The target is a DUF3014 domain-containing protein from Cellvibrionaceae, and the sequence shown may be just one domain of it.

Target sequence: MTKNKPEPTPQVVQPEVVEPVVIPDEVEEAVSESPAPVEPRPVEEPLLPTPPSLDGSDDEALAIVESLSPQLVQWLVPEEQVRKWVLVVDMLAAGKLPQRHKPIDFPMPGFAVQALGDDEYLAAETNSQRVTVLIDAVTAIPPRTLGRYYREWLPLLEKAYGELGKEDSFRVRMNEAVARILAVEDVDEEAVLVQPHVFYEYEDKSLEQKSALDKALWRMGKDNREKLQAYLKELKFYL

Its binding site consists mostly of loops, with a few helical residues alongside. The binder was a helical miniprotein of 72 residues.

Starting binder: RFSDKERLRKALEILAKDPEFGFTEDQIEALLEFLEDIESENDIGQFAWWNGIDPEKFRKILKRFEEVLDEI

The predicted pose of the binder on its target:
Amino acid sequence: MTKNKPEPTPQVVQPEVVEPVVIPDEVEEAVSESPAPVEPRPVEEPLLPTPPSLDGSDDEALAIVESLSPQLVQWLVPEEQVRKWVLVVDMLAAGKLPQRHKPIDFPMPGFAVQALGDDEYLAAETNSQRVTVLIDAVTAIPPRTLGRYYREWLPLLEKAYGELGKEDSFRVRMNEAVARILAVEDVDEEAVLVQPHVFYEYEDKSLEQKSALDKALWRMGKDNREKLQAYLKELKFYL
Amino acid sequence: RFSDKERLRKALEILAKDPEFGFTEDQIEALLEFLEDIESENDIGQFAWWNGIDPEKFRKILKRFEEVLDEI
């Protein structure tokens, strides 16, 4: 006798999508027909599909990066992207650098210095110049769009994070990583280096005692570091 | 076989005793992680950049490391 309520009338069909536009298949009744938006909103571009599982997610992850930053995708390793980025985030939140399971394979020439004499050095300008193309490629991804993908992929990110045996949420850890990078202070670009053995160290021990992450961001150079930090300040509004 | 990580660490500790290399414990940990996952030539440059070492010296370290590893 009593029937289930009719389903919503179908919505507008989008040309490229396999599924019908939501307008046609939705019964536009009652609550779903809430007041019209107070303000016009721009039409947002549809996101690429989210995969159903963590295993086999690499093709979709690479396709997203290719669509948003074609230059960056060239340097992404083909396997385990979600798991590798989750590890990167966890390490960066702790002020550490990932030395294994790296999601990026970038042709970096290594660290160079200019001798000052008396066993003192400055970081070479070429150090920052080599990283500029990488920072530009990363920051080419629009922060709002990255935030939309982040929220859609968050269940997969949380699953990968849980595989590490972590009991807190990945969303919390991501915010910690962003905050940790934003907390890195400026350094005098002419800070003196010494080489007591094979690694270069800051002569000023208050600098040398800082984390590996601090020192890596300093090696990027002021312009690259500030560009990355400005990008993350904007991105955090969308996380 | 499954003790490969222990052999890698032992070789690094032997190198650390050489005054030329003088690795700190943090440097040993970073090198150990790097050595467990070398997949391309870019890995050498990336490690050298992020950790502040001349790539020619780093290749010398890697060659010396392999020699020590073969002896233990």

All the complexes described here were modeled, so both structures and binding outcomes are predictions rather than measurements.

In the starting design, binder helix 2 lay against target Q99 and R100. Helix 3 ran along the target loop from K102 to G110, and its W49 and W50 reached helical target residues, including V131, A216 and R219. Binder F23, F47 and I53 gathered around V198 and F199 on a second target loop. Each variant was made from the current lead, initially this design, and compared with it.

The first variant, G22V, was predicted to impair binding. The binder's loop glycine had only grazed target H197, and valine made fuller contact with it. However, binder P19 lost its backbone hydrogen bond to H197, and binder F47 lost contact with target F199. Glycine permits backbone angles that are difficult for other residues, and this loop may have depended on that freedom.

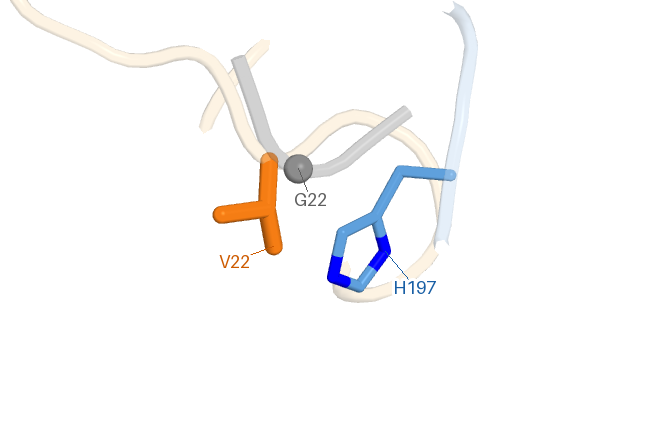
G22V beside target H197, with the old side chain in gray, the new one in orange and target residues in blue. Here and below, any dashes link polar atoms that lie close in one sampled model; the text counts only contacts that most of the models share.

In the same binder loop, F23W was computed to be unfavorable. Phenylalanine had touched both V198 and F199 of the target, whereas tryptophan kept only F199. Binder I53 also lost V198, and F47 lost F199. The larger ring probably disturbed the fit of its hydrophobic neighbors.

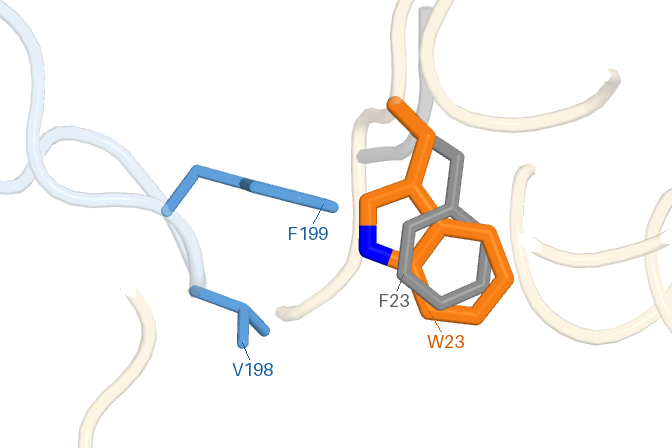
F23W with target V198 and F199.

The edit I53F, in the loop after binder helix 3, was expected to hurt badly. Isoleucine had rested against target V198 and F199, but phenylalanine retained only F199, and binder W49 lost contact with target G110. Both side chains are hydrophobic, so the likely problem was shape: a broad, flat ring had replaced a compact, branched group.

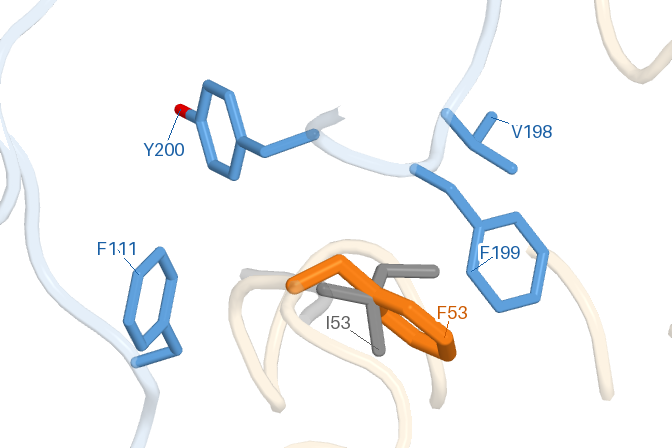
I53F among target F111, V198, F199 and Y200.

The variant G22E was predicted to be harmful. Unlike glycine, glutamate lay against target H197 and formed a hydrogen bond to it, so the contacts did not explain the result. With both valine and glutamate faring worse, the binder loop's need for glycine seemed a plausible common cause.

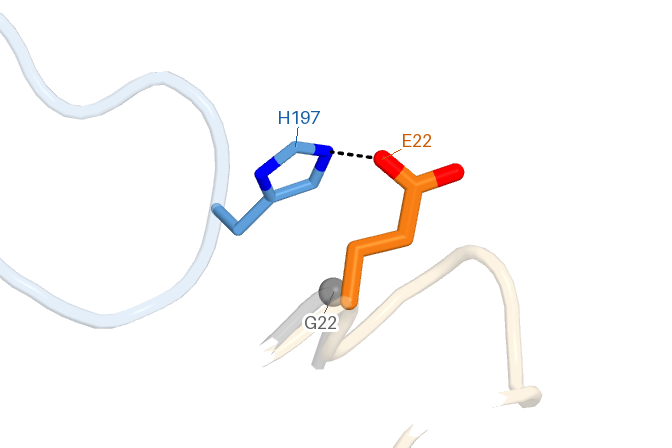
G22E next to target H197.

For I53V, the prediction was essentially no change in binding. Valine preserved isoleucine's contacts with target V198 and F199, and binder W50 gained one with target M220. Both residues branch at the beta carbon, and this compact shape apparently suited the space even with one carbon fewer. The current lead kept I53.

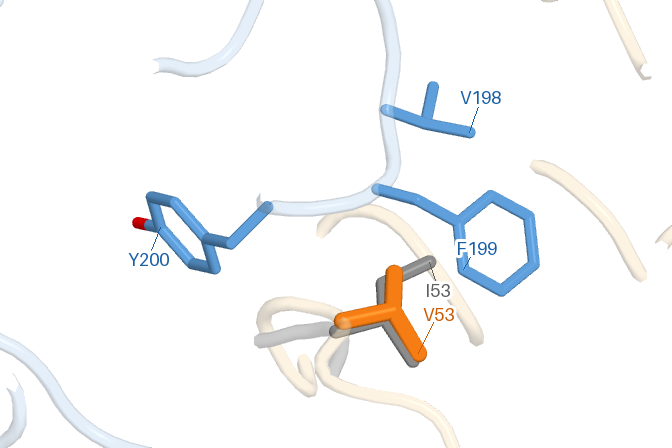
I53V with target V198, F199 and Y200.

Together, E33Q and I53R were computed to be strongly unfavorable. On binder helix 2, glutamine kept glutamate's contact with target R100 but lost Q99. Arginine at 53 still touched V198 and F199 and added a hydrogen bond to the V198 backbone, while binder N51 lost its hydrogen bond to Q99. Placing a long, charged side chain among hydrophobic ones may have been costly, but neither edit was tested alone.

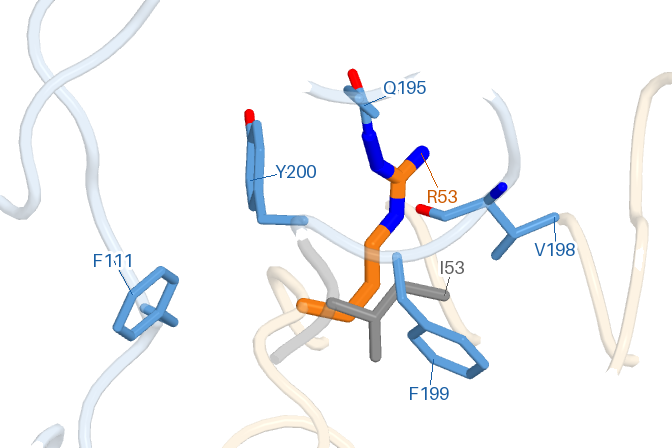
I53R among target F111, Q195, V198, F199 and Y200.

Pairing D37A with I53Q was predicted to impair binding severely. Alanine stayed against target R100 but could not make aspartate's hydrogen bond to the H101 backbone. Glutamine kept V198 and F199, and binder residue 53 gained hydrogen bonds to the backbones of target F111 and V198. The bond from binder N51 to target Q99 again disappeared. Either edit could have been responsible, though the result fitted a preference for compact nonpolar residues at 53.

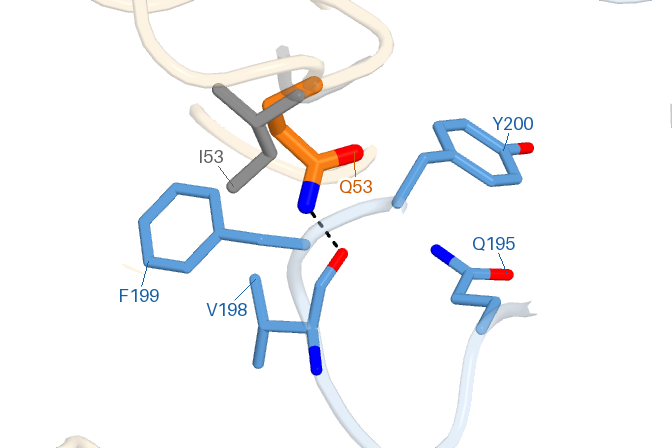
I53Q with target Q195, V198, F199 and Y200.

The edit E33W was expected to hurt. Tryptophan remained against target R100 but gave up glutamate's contact with Q99, and binder E36 lost its salt bridge to R100. A bulky, uncharged ring may have been a poor match for this polar, positively charged stretch of the target.

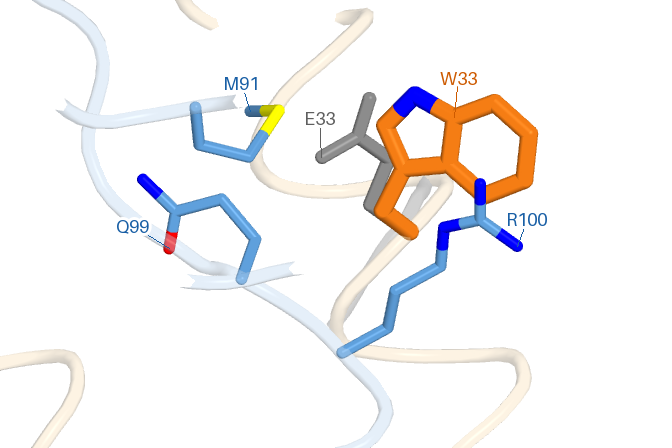
E33W near target M91, Q99 and R100.

On binder helix 3, Q46V was predicted to improve binding. Glutamine had touched target F106 and formed a hydrogen bond to its backbone. Valine gave up both interactions and lay against K102 instead. A lysine side chain is hydrocarbon for most of its length, and a small nonpolar residue may have settled there at less cost in shed water and lost flexibility. This variant became the current lead.

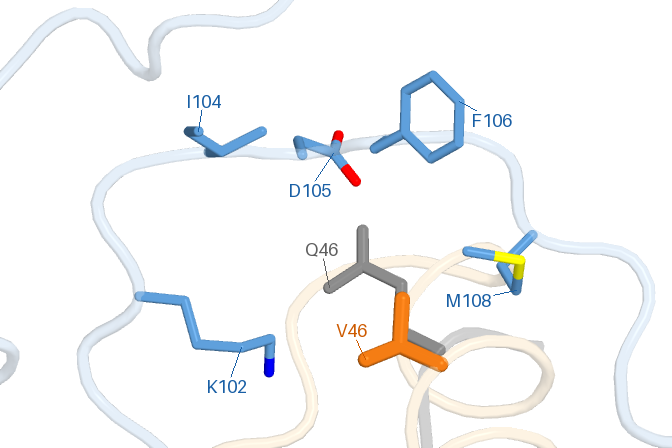
Q46V with target K102, I104, D105, F106 and M108.

At the start of binder helix 4, P55W was computed to be highly unfavorable. Proline had sat against target G110, whereas tryptophan found no lasting partner on the target. Binder W49 and D54 gained contacts, but S40 lost its hydrogen bond to target D105, and N42 no longer lay against D105 and F106. Proline's small, rigid ring may have both fitted the target loop and helped start the helix.

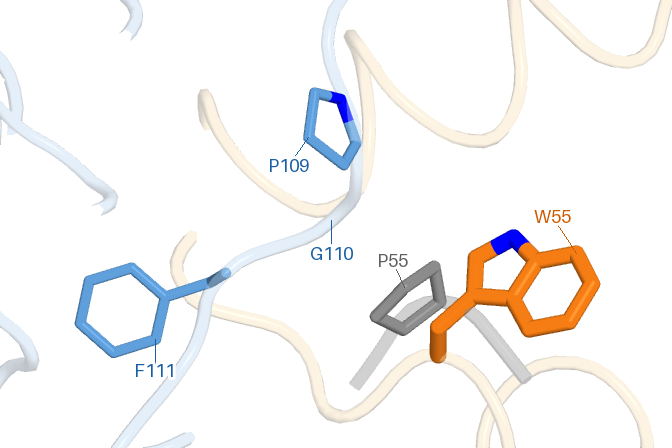
P55W beside target P109, G110 and F111.

The combination of G45E and W49F, both on binder helix 3, was predicted to be helpful. Glycine had only skimmed the target loop, while glutamate lay against P109 and formed a hydrogen bond to the G110 backbone. Phenylalanine at 49 kept target M108, G110, V131 and R219 and added F111 and R130, giving up A216, M220 and tryptophan's hydrogen bond to the N127 backbone. Binder N42 exchanged some side-chain contacts for hydrogen bonds to the backbones of target F106 and M108.

The smaller ring may have seated better, and glutamate also favors a helix more than glycine does, but the credit could not be divided. Both edits were carried into the current lead.

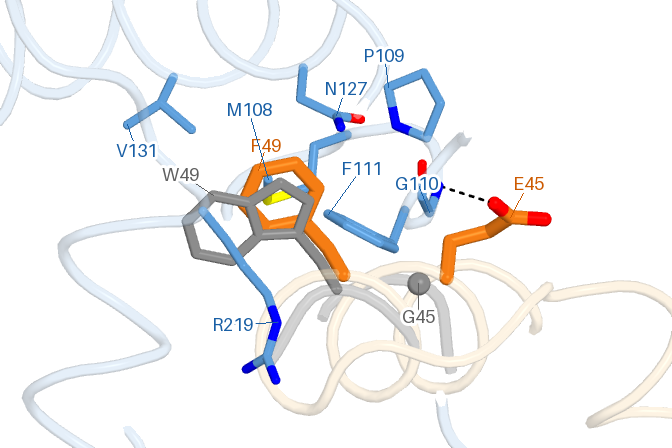
W49F and G45E with target M108, P109, G110, F111, N127, V131 and R219.

A variant carrying D37L and V46D was predicted to impair binding. Leucine kept contact with target R100 but lost the hydrogen bond to the H101 backbone. In the current lead, V46 lay against target M108, and aspartate retained that contact while adding a salt bridge to K102. Binder N42, however, lost its hydrogen bonds to the F106 and M108 backbones. A charge beside methionine or the loss of D37 could each have outweighed the new salt bridge.

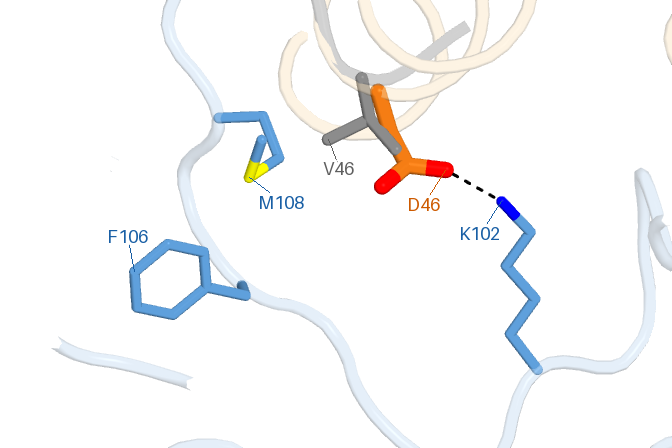
V46D with target K102, F106 and M108.

On binder helix 2, E36L was predicted to be harmless, but no improvement. Leucine stayed against target R100 without glutamate's salt bridge. Ion pairs near solvent often contribute little because water competes for both partners, which may have been the case here. The current lead retained E36.

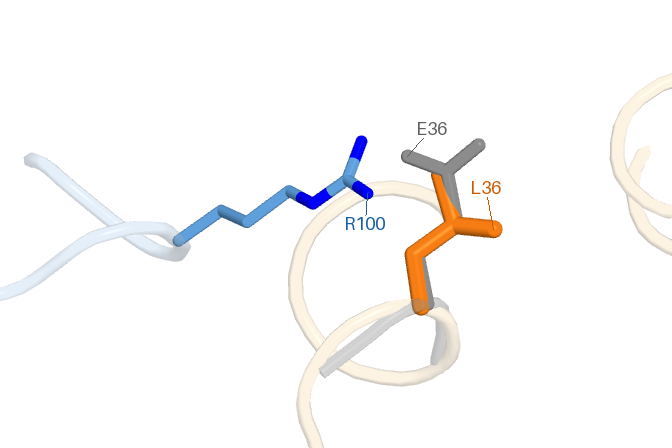
E36L beside target R100.

The edit F23Y was computed to be unfavorable. Tyrosine touched target F199 just as phenylalanine had, but binder F47 lost F199, as it had with F23W, and N42 lost its hydrogen bond to the target F106 backbone. Gains elsewhere, including a salt bridge from binder D37 to target R100, did not compensate. Even an added hydroxyl group seemed to unsettle this hydrophobic cluster.

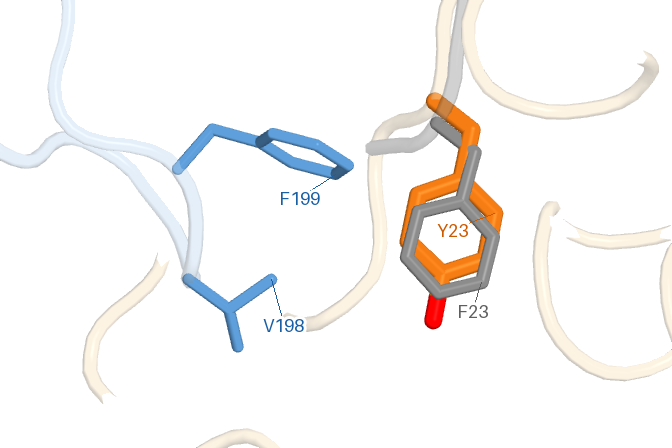
F23Y with target V198 and F199.

Within binder helix 4, F58L was expected to help. Neither phenylalanine nor leucine maintained contact with the target, and the only change at the interface was that binder I61 lost target V198. The contacts therefore offered no explanation, although leucine might have fitted better within the binder itself. The edit joined the current lead.

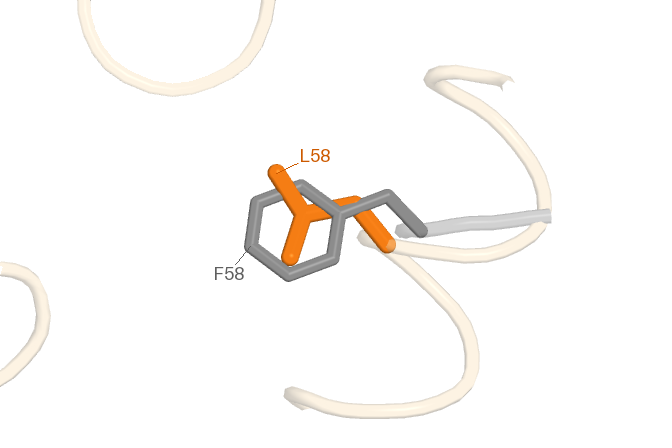
F58L, with no target residue close enough to be drawn.

The variant F23K was predicted to be very harmful. Lysine left phenylalanine's partner, target F199, for H197. Binder F47 lost F199 too, and F21 lost target V198, although binder E20 and Q27 formed new hydrogen bonds to the target. Tryptophan, tyrosine and lysine had now all separated F47 from F199, suggesting that F23 helped organize its neighbors as well as touching the target.

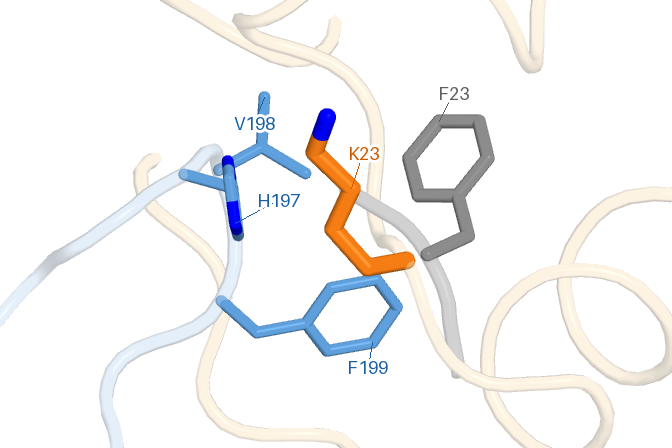
F23K with target H197, V198 and F199.

Combining F34M with E36L left predicted binding about the same. Methionine, like phenylalanine, only brushed target Q99. Leucine again stayed against R100 without the salt bridge, and binder I61 regained target V198. Since E36L alone had been neutral on an earlier lead, F34M probably mattered little too. Neither edit was kept.

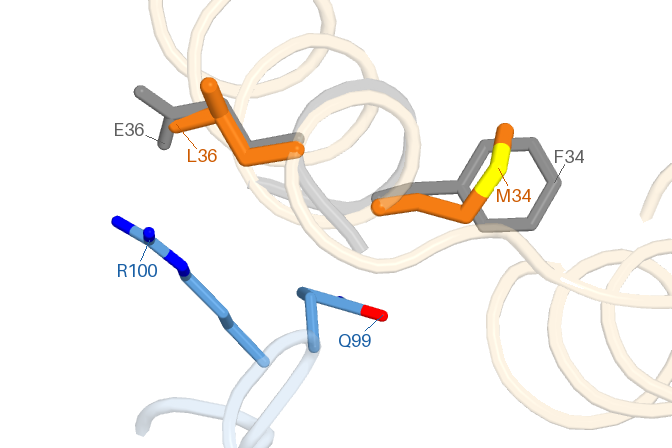
E36L and F34M near target Q99 and R100.

The best design overall carried G45E, Q46V, W49F and F58L. It was predicted to bind far better than the starting design, and its interface was modeled with confidence.

Final binder: RFSDKERLRKALEILAKDPEFGFTEDQIEALLEFLEDIESENDIEVFAFWNGIDPEKLRKILKRFEEVLDEI

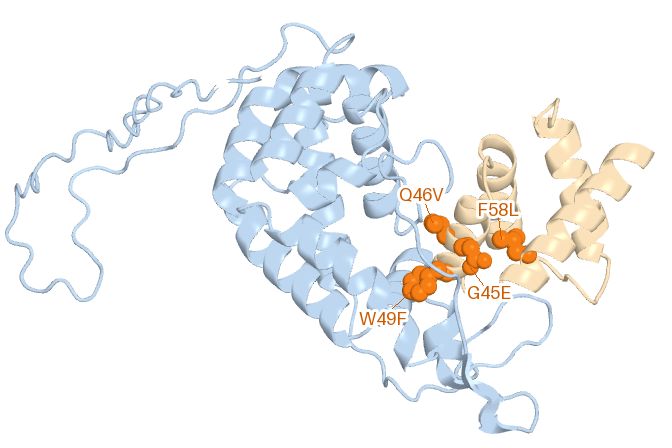
The whole final complex, with the target in pale blue, the binder in pale orange and side chains that differ from the start as orange spheres.

The predictions favor a binder that covers two hydrophobic regions of this target. Around target V198 and F199, they favor phenylalanine at binder position 23 and isoleucine or valine at 53, with F47 alongside. Across target M108, V131, R219 and M220, the best design used the aromatic rings of F49 and W50, with a small nonpolar valine at 46. Glutamate at 45, favored as a pair with F49, joined N42 in hydrogen bonding to the target loop's backbone.

Around these regions, the predictions favor keeping binder G22 and P55, and leucine over phenylalanine at 58. Near target R100, E33 appears worth keeping and D37 may be, although it was never changed alone, while the salt bridge from E36 appears dispensable. The things to avoid are larger rings at 23, 33, 53 and 55, polar groups at 23 and probably at 46 and 53, and new hydrogen bonds or salt bridges that come at the expense of the hydrophobic fit.